Mutating an antibody Fv against a Humidesulfovibrio DUF4911 protein

The antibody covers a set of strands and adjoining loops on a DUF4911 domain-containing protein from Humidesulfovibrio. This surface offers hydrophobic side chains, accessible backbone, and both acidic and basic groups.

Target: MRSVRMYVRLPRAQVALFRFLLEACEGLALFTSLGSDADGREVLCLRCAPGAEAELRAFLSRARGECGAEMLGCGERCAAPARR

Starting Fv: VH: EVQLQESGPSLVKPSQTLSLTCSVTGDSVTSGWRSWIRKFPGNKLEYMGYIFPSGRTFYHPSLKSRISITRDTSKNQHYLQLSSVTTEDTATYYCANSGGRYWGEGTLVTVSA VL: DIVLTQSPATLSVTPGDSVSLSCRASQSVGNDLHWYQQKSHESPRLLIKYANKLLSGIPSRFSGSGSGTDFTLSINSVETEDFGMYFCQQDRNLPFTFGGGTKLEIK

Predicted complex (target, then binder):
Amino acid sequence: MRSVRMYVRLPRAQVALFRFLLEACEGLALFTSLGSDADGREVLCLRCAPGAEAELRAFLSRARGECGAEMLGCGERCAAPARR
Amino acid sequence: EVQLQESGPSLVKPSQTLSLTCSVTGDSVTSGWRSWIRKFPGNKLEYMGYIFPSGRTFYHPSLKSRISITRDTSKNQHYLQLSSVTTEDTATYYCANSGGRYWGEGTLVTVSA
Amino acid sequence: DIVLTQSPATLSVTPGDSVSLSCRASQSVGNDLHWYQQKSHESPRLLIKYANKLLSGIPSRFSGSGSGTDFTLSINSVETEDFGMYFCQQDRNLPFTFGGGTKLEIK
């Protein structure tokens, strides 16, 4: 089963808070720091199981307000499942 | 003083691999992400892809099957390879830093039979 | 991909005129919209970051405004050195994209 990847950017100073909030979500996703840009904005690659994508998006919506986290885009299977 | 300079061939035949080098001076190749941008005839600019400080890459979806961006931190260089080129890949190729303040001079690459 | 639509495609003016160049995004980019100038035979030159932050060394006749989807680059009293191409660029969403450009040319 392939993981879902999301790219998120936030102020580097807020990465510790973002990690704390994500860890409180009981293994919702893992992240890897890709590094900062010249303006101190850190880029993270988050990975989750496909079944967790909707929950991860809800988490990211809350994290936008708390940490300034902005979703830059996603790799595979980032769209919500189509309704049938 | 930060400077970026592209180098590589100016003429490539269709189906070959285009290979370019960006040499960075005055800054570390890992201080921020590095990008390759190309400008087509008609003034259209396209980000081709990025290499992040971690060494991970992101490629434009339309190029994902043909593009490779790598680096050599000991030489302070990063590289572009674009395989299976066609005449539609004719463009001026630039390397740039993540902040957009520093660009190479650009190198015109013509793909012609 | 976020499409940035610049208008007009070409703007012909006399030195001393004041002009406005438009950039419209297909979805919100917040303030993650940047402006570049590119003169013939030169690399792009960053003028403005984050919609309205003028870079050091750029003449004060340049200014930027807007947020979300509608952005404007303004040049008060165009000088002969200002003729060339102007591009907007967004770094809110991957892949990052450029607008199609506006050519500022002498009338």

All structures and outcomes here come from calculation, not from experiment. HC and LC mark the antibody's heavy and light chains, each numbered sequentially; residues without a chain label belong to the target.

Initially, the HC loops lie along Leu34 to Ala38, while HC Phe58 and LC Leu94 share Tyr7. LC Asp32 and LC Asp91 each form salt bridges with Arg9 and Arg41.

1. HC Gly99 to Ser is predicted to impair binding. This CDR-H3 glycine only grazes Ala38, and serine adds just a light touch on Asp39. Elsewhere, LC Asn93 gains packing against Gly73. These contacts do not explain the decline.

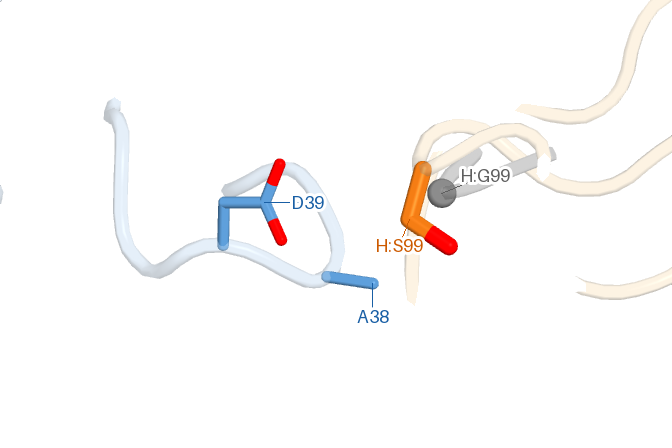
HC Gly99 to Ser near Ala38 and Asp39, with the old side chain gray, the new one orange and target residues blue. Throughout, dashed lines are the polar contacts of just the one model drawn; the text goes by what most predictions agree on, which may be fewer bonds.

2. With HC Gly32 to His, HC Pro53 to Ala and LC Asp32 to Val, predicted affinity is about unchanged. Histidine adds packing against Asp37 and Ala38, alanine trades Gly35 packing for a backbone hydrogen bond with Leu34, and valine gives up the salt bridges to Arg9 and Arg41. Gains and losses may cancel. The starting design stays.

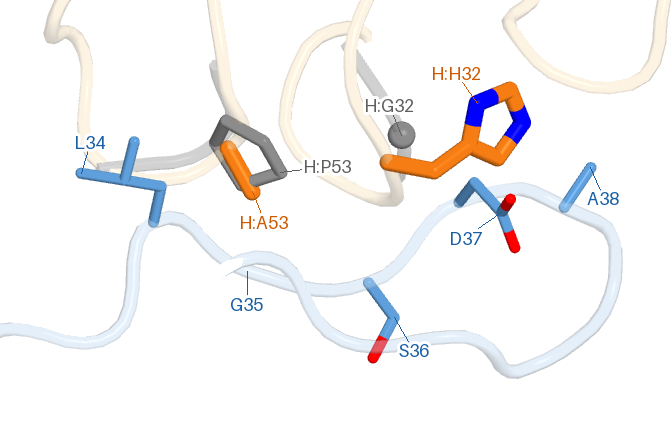
HC Pro53 to Ala and HC Gly32 to His along Leu34 to Ala38.

3. Combining HC Pro53 to Tyr with HC Phe58 to Leu lowers computed binding. The original CDR-H2 residues rest against Gly35 and Tyr7, respectively. The variant cannot be placed reliably, so its contacts are unknown and neither mutation can be singled out.

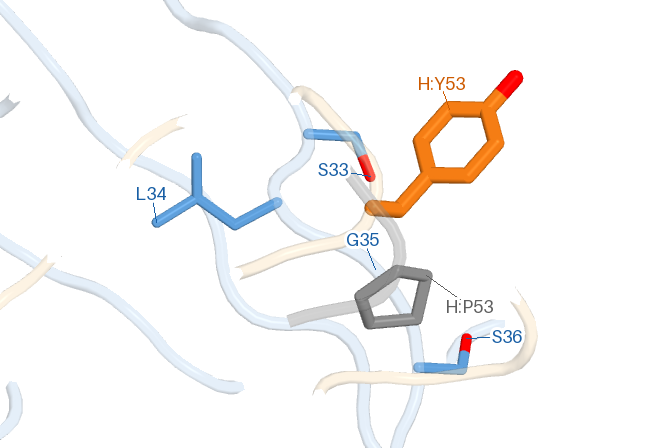
HC Pro53 to Tyr beside Ser33 to Ser36.

4. For LC Leu94 to Phe, predicted affinity decreases sharply. In CDR-L3, the leucine lies against Tyr7 and shares a backbone hydrogen bond with Leu72. No dependable pose emerges with phenylalanine; perhaps the larger, rigid ring cannot fit while that bond holds.

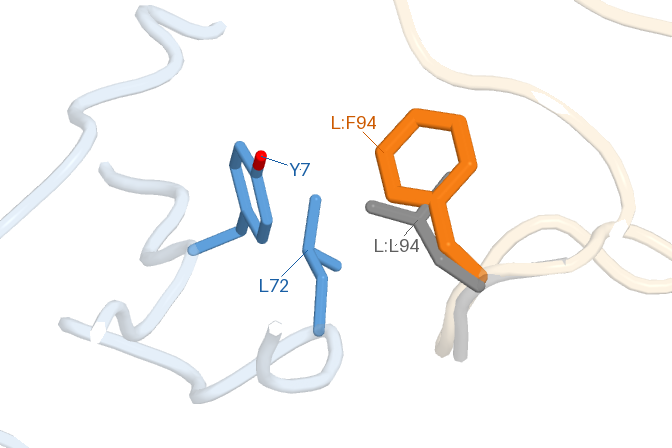
LC Leu94 to Phe, overlaid on the earlier pose, with Tyr7 and Leu72.

5. HC Phe58 to Ser plus LC Leu94 to Val is strongly disfavored by the calculation. Both side chains that meet Tyr7 become smaller, plausibly leaving its ring poorly covered, though the modelled arrangement is too uncertain to confirm this.

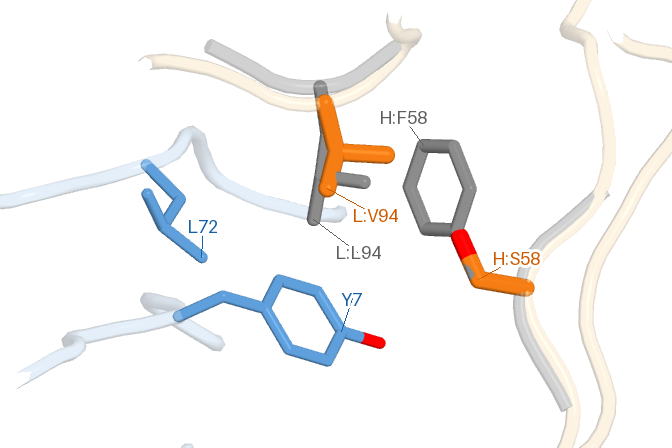
LC Leu94 to Val and HC Phe58 to Ser, overlaid on the earlier pose, with Tyr7 and Leu72.

6. With HC Gly32 to His, HC Arg56 to Met and LC Asn93 to Gln, the Fv is predicted to bind more tightly. The CDR-H1 histidine reaches Asp37 and Ala38, whereas glycine only brushes Ser36. Methionine keeps the Leu34 packing and removes a positive charge near Arg47, which may relieve repulsion. Glutamine loosens contact with Leu72. Their separate contributions are unresolved, and all three enter the best design so far.

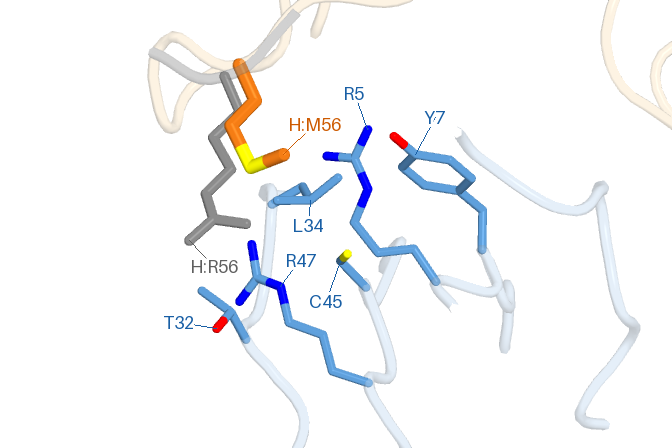
HC Arg56 to Met with Leu34, Arg47 and nearby target residues.

7. Changing LC Phe96 to Gln makes computed binding go down. The CDR-L3 phenylalanine touches Arg9 and Leu72 only lightly, and glutamine keeps no consistent target contact. The ring may also support the neighboring loops.

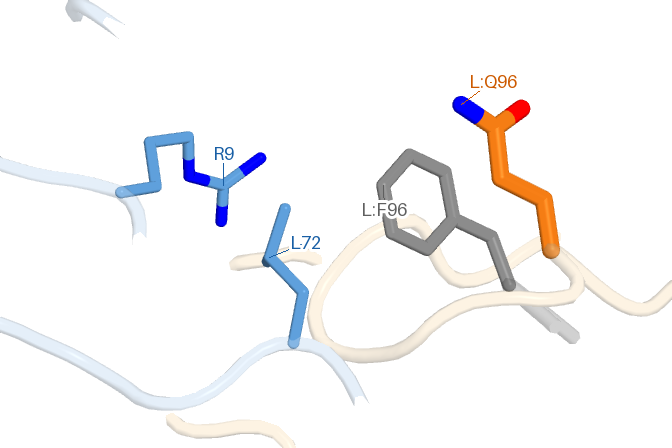
LC Phe96 to Gln near Arg9 and Leu72.

8. HC Phe58 to Met is predicted to improve binding and is carried forward. Both residues pack against Tyr7, and HC Trp33 loses its Val43 packing, so the contacts offer no clear explanation. Flexible methionine may simply fit the ring better.

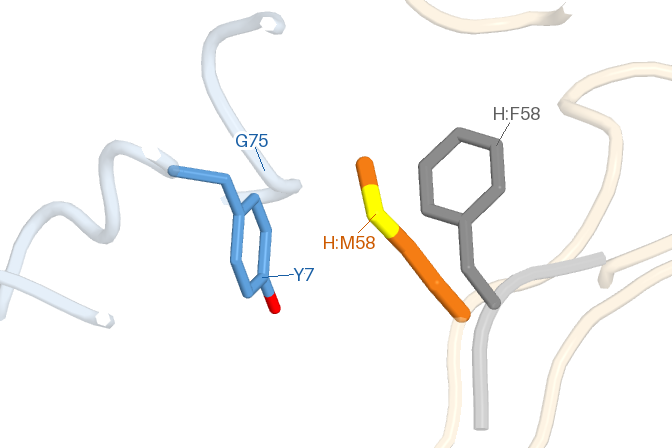
HC Phe58 to Met with Tyr7 and Gly75.

9. After HC Pro53 to Phe and LC Leu94 to Arg, the Fv is predicted to bind far more weakly. No trustworthy pose shows what replaces proline's contact with Gly35 or leucine's with Tyr7 and Leu72. Bulk at the first site or charge at the hydrophobic second could be responsible.

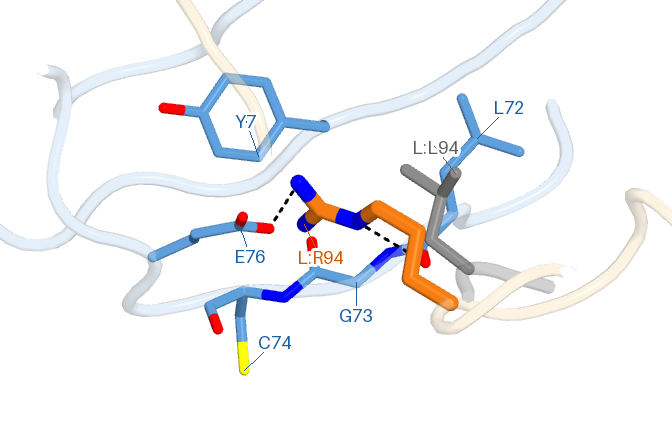
LC Leu94 to Arg near Tyr7, Leu72 and Glu76.

10. Pairing HC Met56 to Tyr with HC Gly99 to Ser increases predicted affinity. Tyrosine keeps Leu34 and also reaches Cys78, while serine skims Ala38 and Asp39. New hydrogen bonds join HC Trp33 to the Ser36 backbone and HC Ser54 to the Leu34 backbone. Serine alone is disfavored in round 1, which points toward tyrosine, but the background differs. Both join the best design so far.

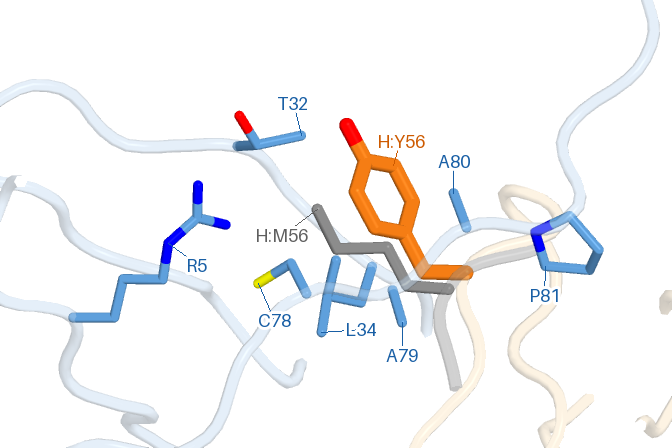
HC Met56 to Tyr with Leu34 and Cys78 to Pro81.

11. With HC Tyr56 to Leu and HC Thr57 to Gly, computed binding drops steeply. Leucine keeps Leu34 but exchanges Cys78 for Pro81, and glycine brushes Ala82 and Arg84 instead of Ala79. The pose shifts: HC Tyr59 meets Ala82, HC Ser54 loses its added hydrogen bond, and LC Lys49 nears the like-charged Arg41. A smaller side chain and a looser loop may together unsettle CDR-H2.

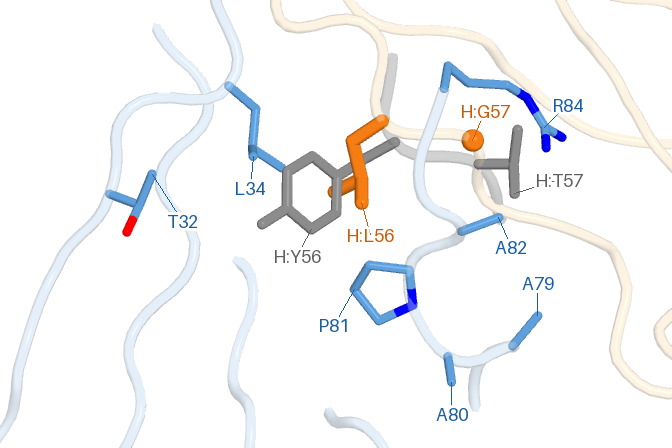
HC Tyr56 to Leu and HC Thr57 to Gly with Leu34, Pro81, Ala82 and Arg84.

12. HC Thr57 to Trp is disfavored by the calculation. A faint contact with Ala79 gives way to packing against Ala80, and HC Met58 gains Cys78. The extra contact does not account for the result.

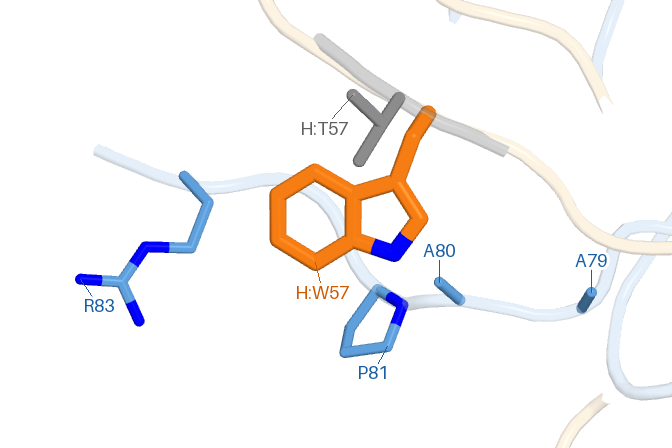
HC Thr57 to Trp beside Ala79, Ala80, Pro81 and Arg83.

13. Together, HC Ser31 to Gly, HC Gly55 to Arg and HC Tyr56 to Leu are predicted to impair binding severely. The new glycine still grazes Ser36, arginine loses the light contacts with Ala80 to Ala82, and leucine holds Leu34 but swaps Cys78 for Tyr7. Despite new packing elsewhere on Arg77 and Cys74, the hydrogen bonds from round 10 vanish and LC Lys49 again approaches Arg41, which may explain the cost.

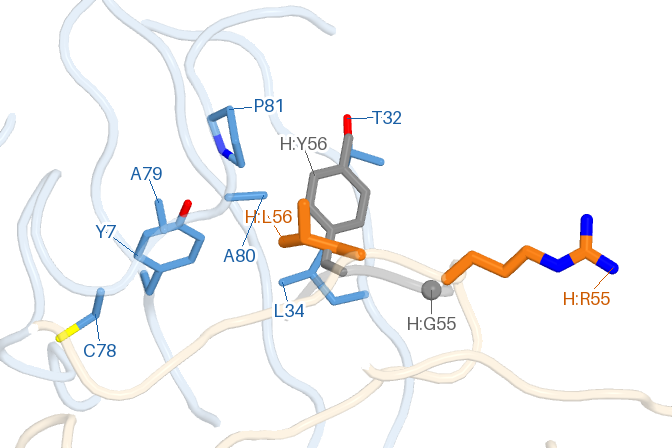
HC Tyr56 to Leu and HC Gly55 to Arg with Tyr7, Leu34 and Cys78 to Pro81.

14. For HC Pro53 to Tyr, LC Tyr50 to Asp and LC Asp91 to Ser, predicted affinity falls greatly. Beforehand, proline meets Gly35, LC Tyr50 hydrogen-bonds to Asp39 and Arg41, and LC Asp91 pairs with Arg9 and Arg41. The new pose is uncertain, but serine cannot form salt bridges, and an aspartate could repel Asp39.

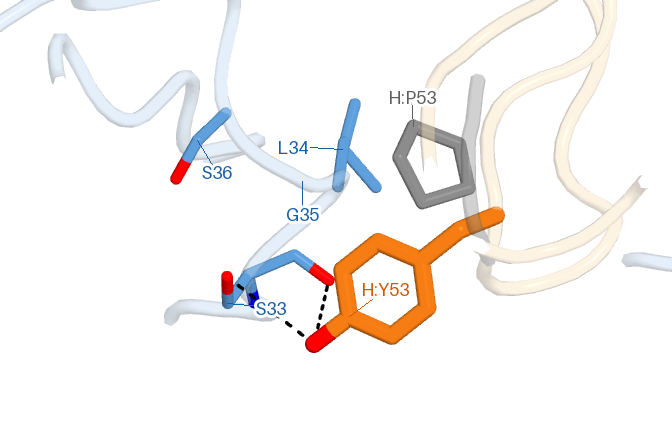
HC Pro53 to Tyr against Ser33 to Ser36.

15. The combination of HC His32 to Gly, HC Pro53 to Ala and HC Tyr56 to Asn is heavily disfavored by the calculation. Glycine gives up Asp37 and Ala38, alanine trades Gly35 for a backbone bond with Leu34, and asparagine keeps Leu34 without Cys78. The hydrogen bonds from round 10 also disappear, suggesting a poorer fit along the strand.

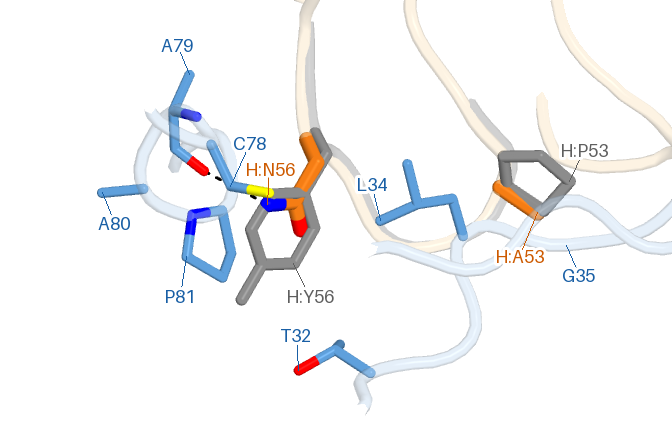
HC Tyr56 to Asn and HC Pro53 to Ala with Leu34, Gly35 and Cys78.

The best design overall comes from round 10 and is predicted to bind far more tightly than the start, with a confidently modelled interface. It carries HC His32, HC Tyr56, HC Met58, HC Ser99 and LC Gln93.

Final Fv: VH: EVQLQESGPSLVKPSQTLSLTCSVTGDSVTSHWRSWIRKFPGNKLEYMGYIFPSGYTMYHPSLKSRISITRDTSKNQHYLQLSSVTTEDTATYYCANSSGRYWGEGTLVTVSA VL: DIVLTQSPATLSVTPGDSVSLSCRASQSVGNDLHWYQQKSHESPRLLIKYANKLLSGIPSRFSGSGSGTDFTLSINSVETEDFGMYFCQQDRQLPFTFGGGTKLEIK

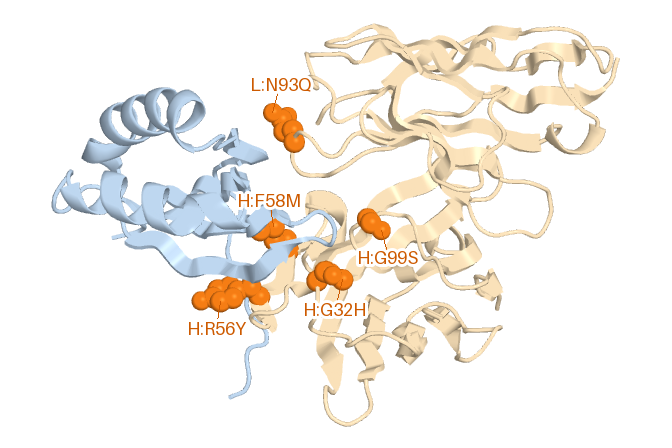
The final complex, with the target pale blue, the antibody pale orange and mutated side chains as orange spheres.

For this target, the predictions favor close packing along Leu34 to Ala38, with HC Trp33, HC Ser54 and HC Ser98 hydrogen-bonding to its backbone. They favor nonaromatic hydrophobic side chains around Tyr7, specifically HC Met58 and LC Leu94, and retaining the ring of LC Phe96. HC His32 and an uncharged aromatic HC Tyr56 spanning Leu34 and Cys78 also appear favorable, although that evidence comes from combined mutations.

The preferred model keeps its polar partners: LC Asp32 and LC Asp91 for Arg9 and Arg41, LC Lys49 and LC Tyr50 for Asp39, and LC Arg92 for Glu70. The calculations argue against large rings replacing LC Leu94 or HC Thr57. Less directly, they also discourage putting an aromatic in place of HC Pro53 or shrinking HC Tyr56.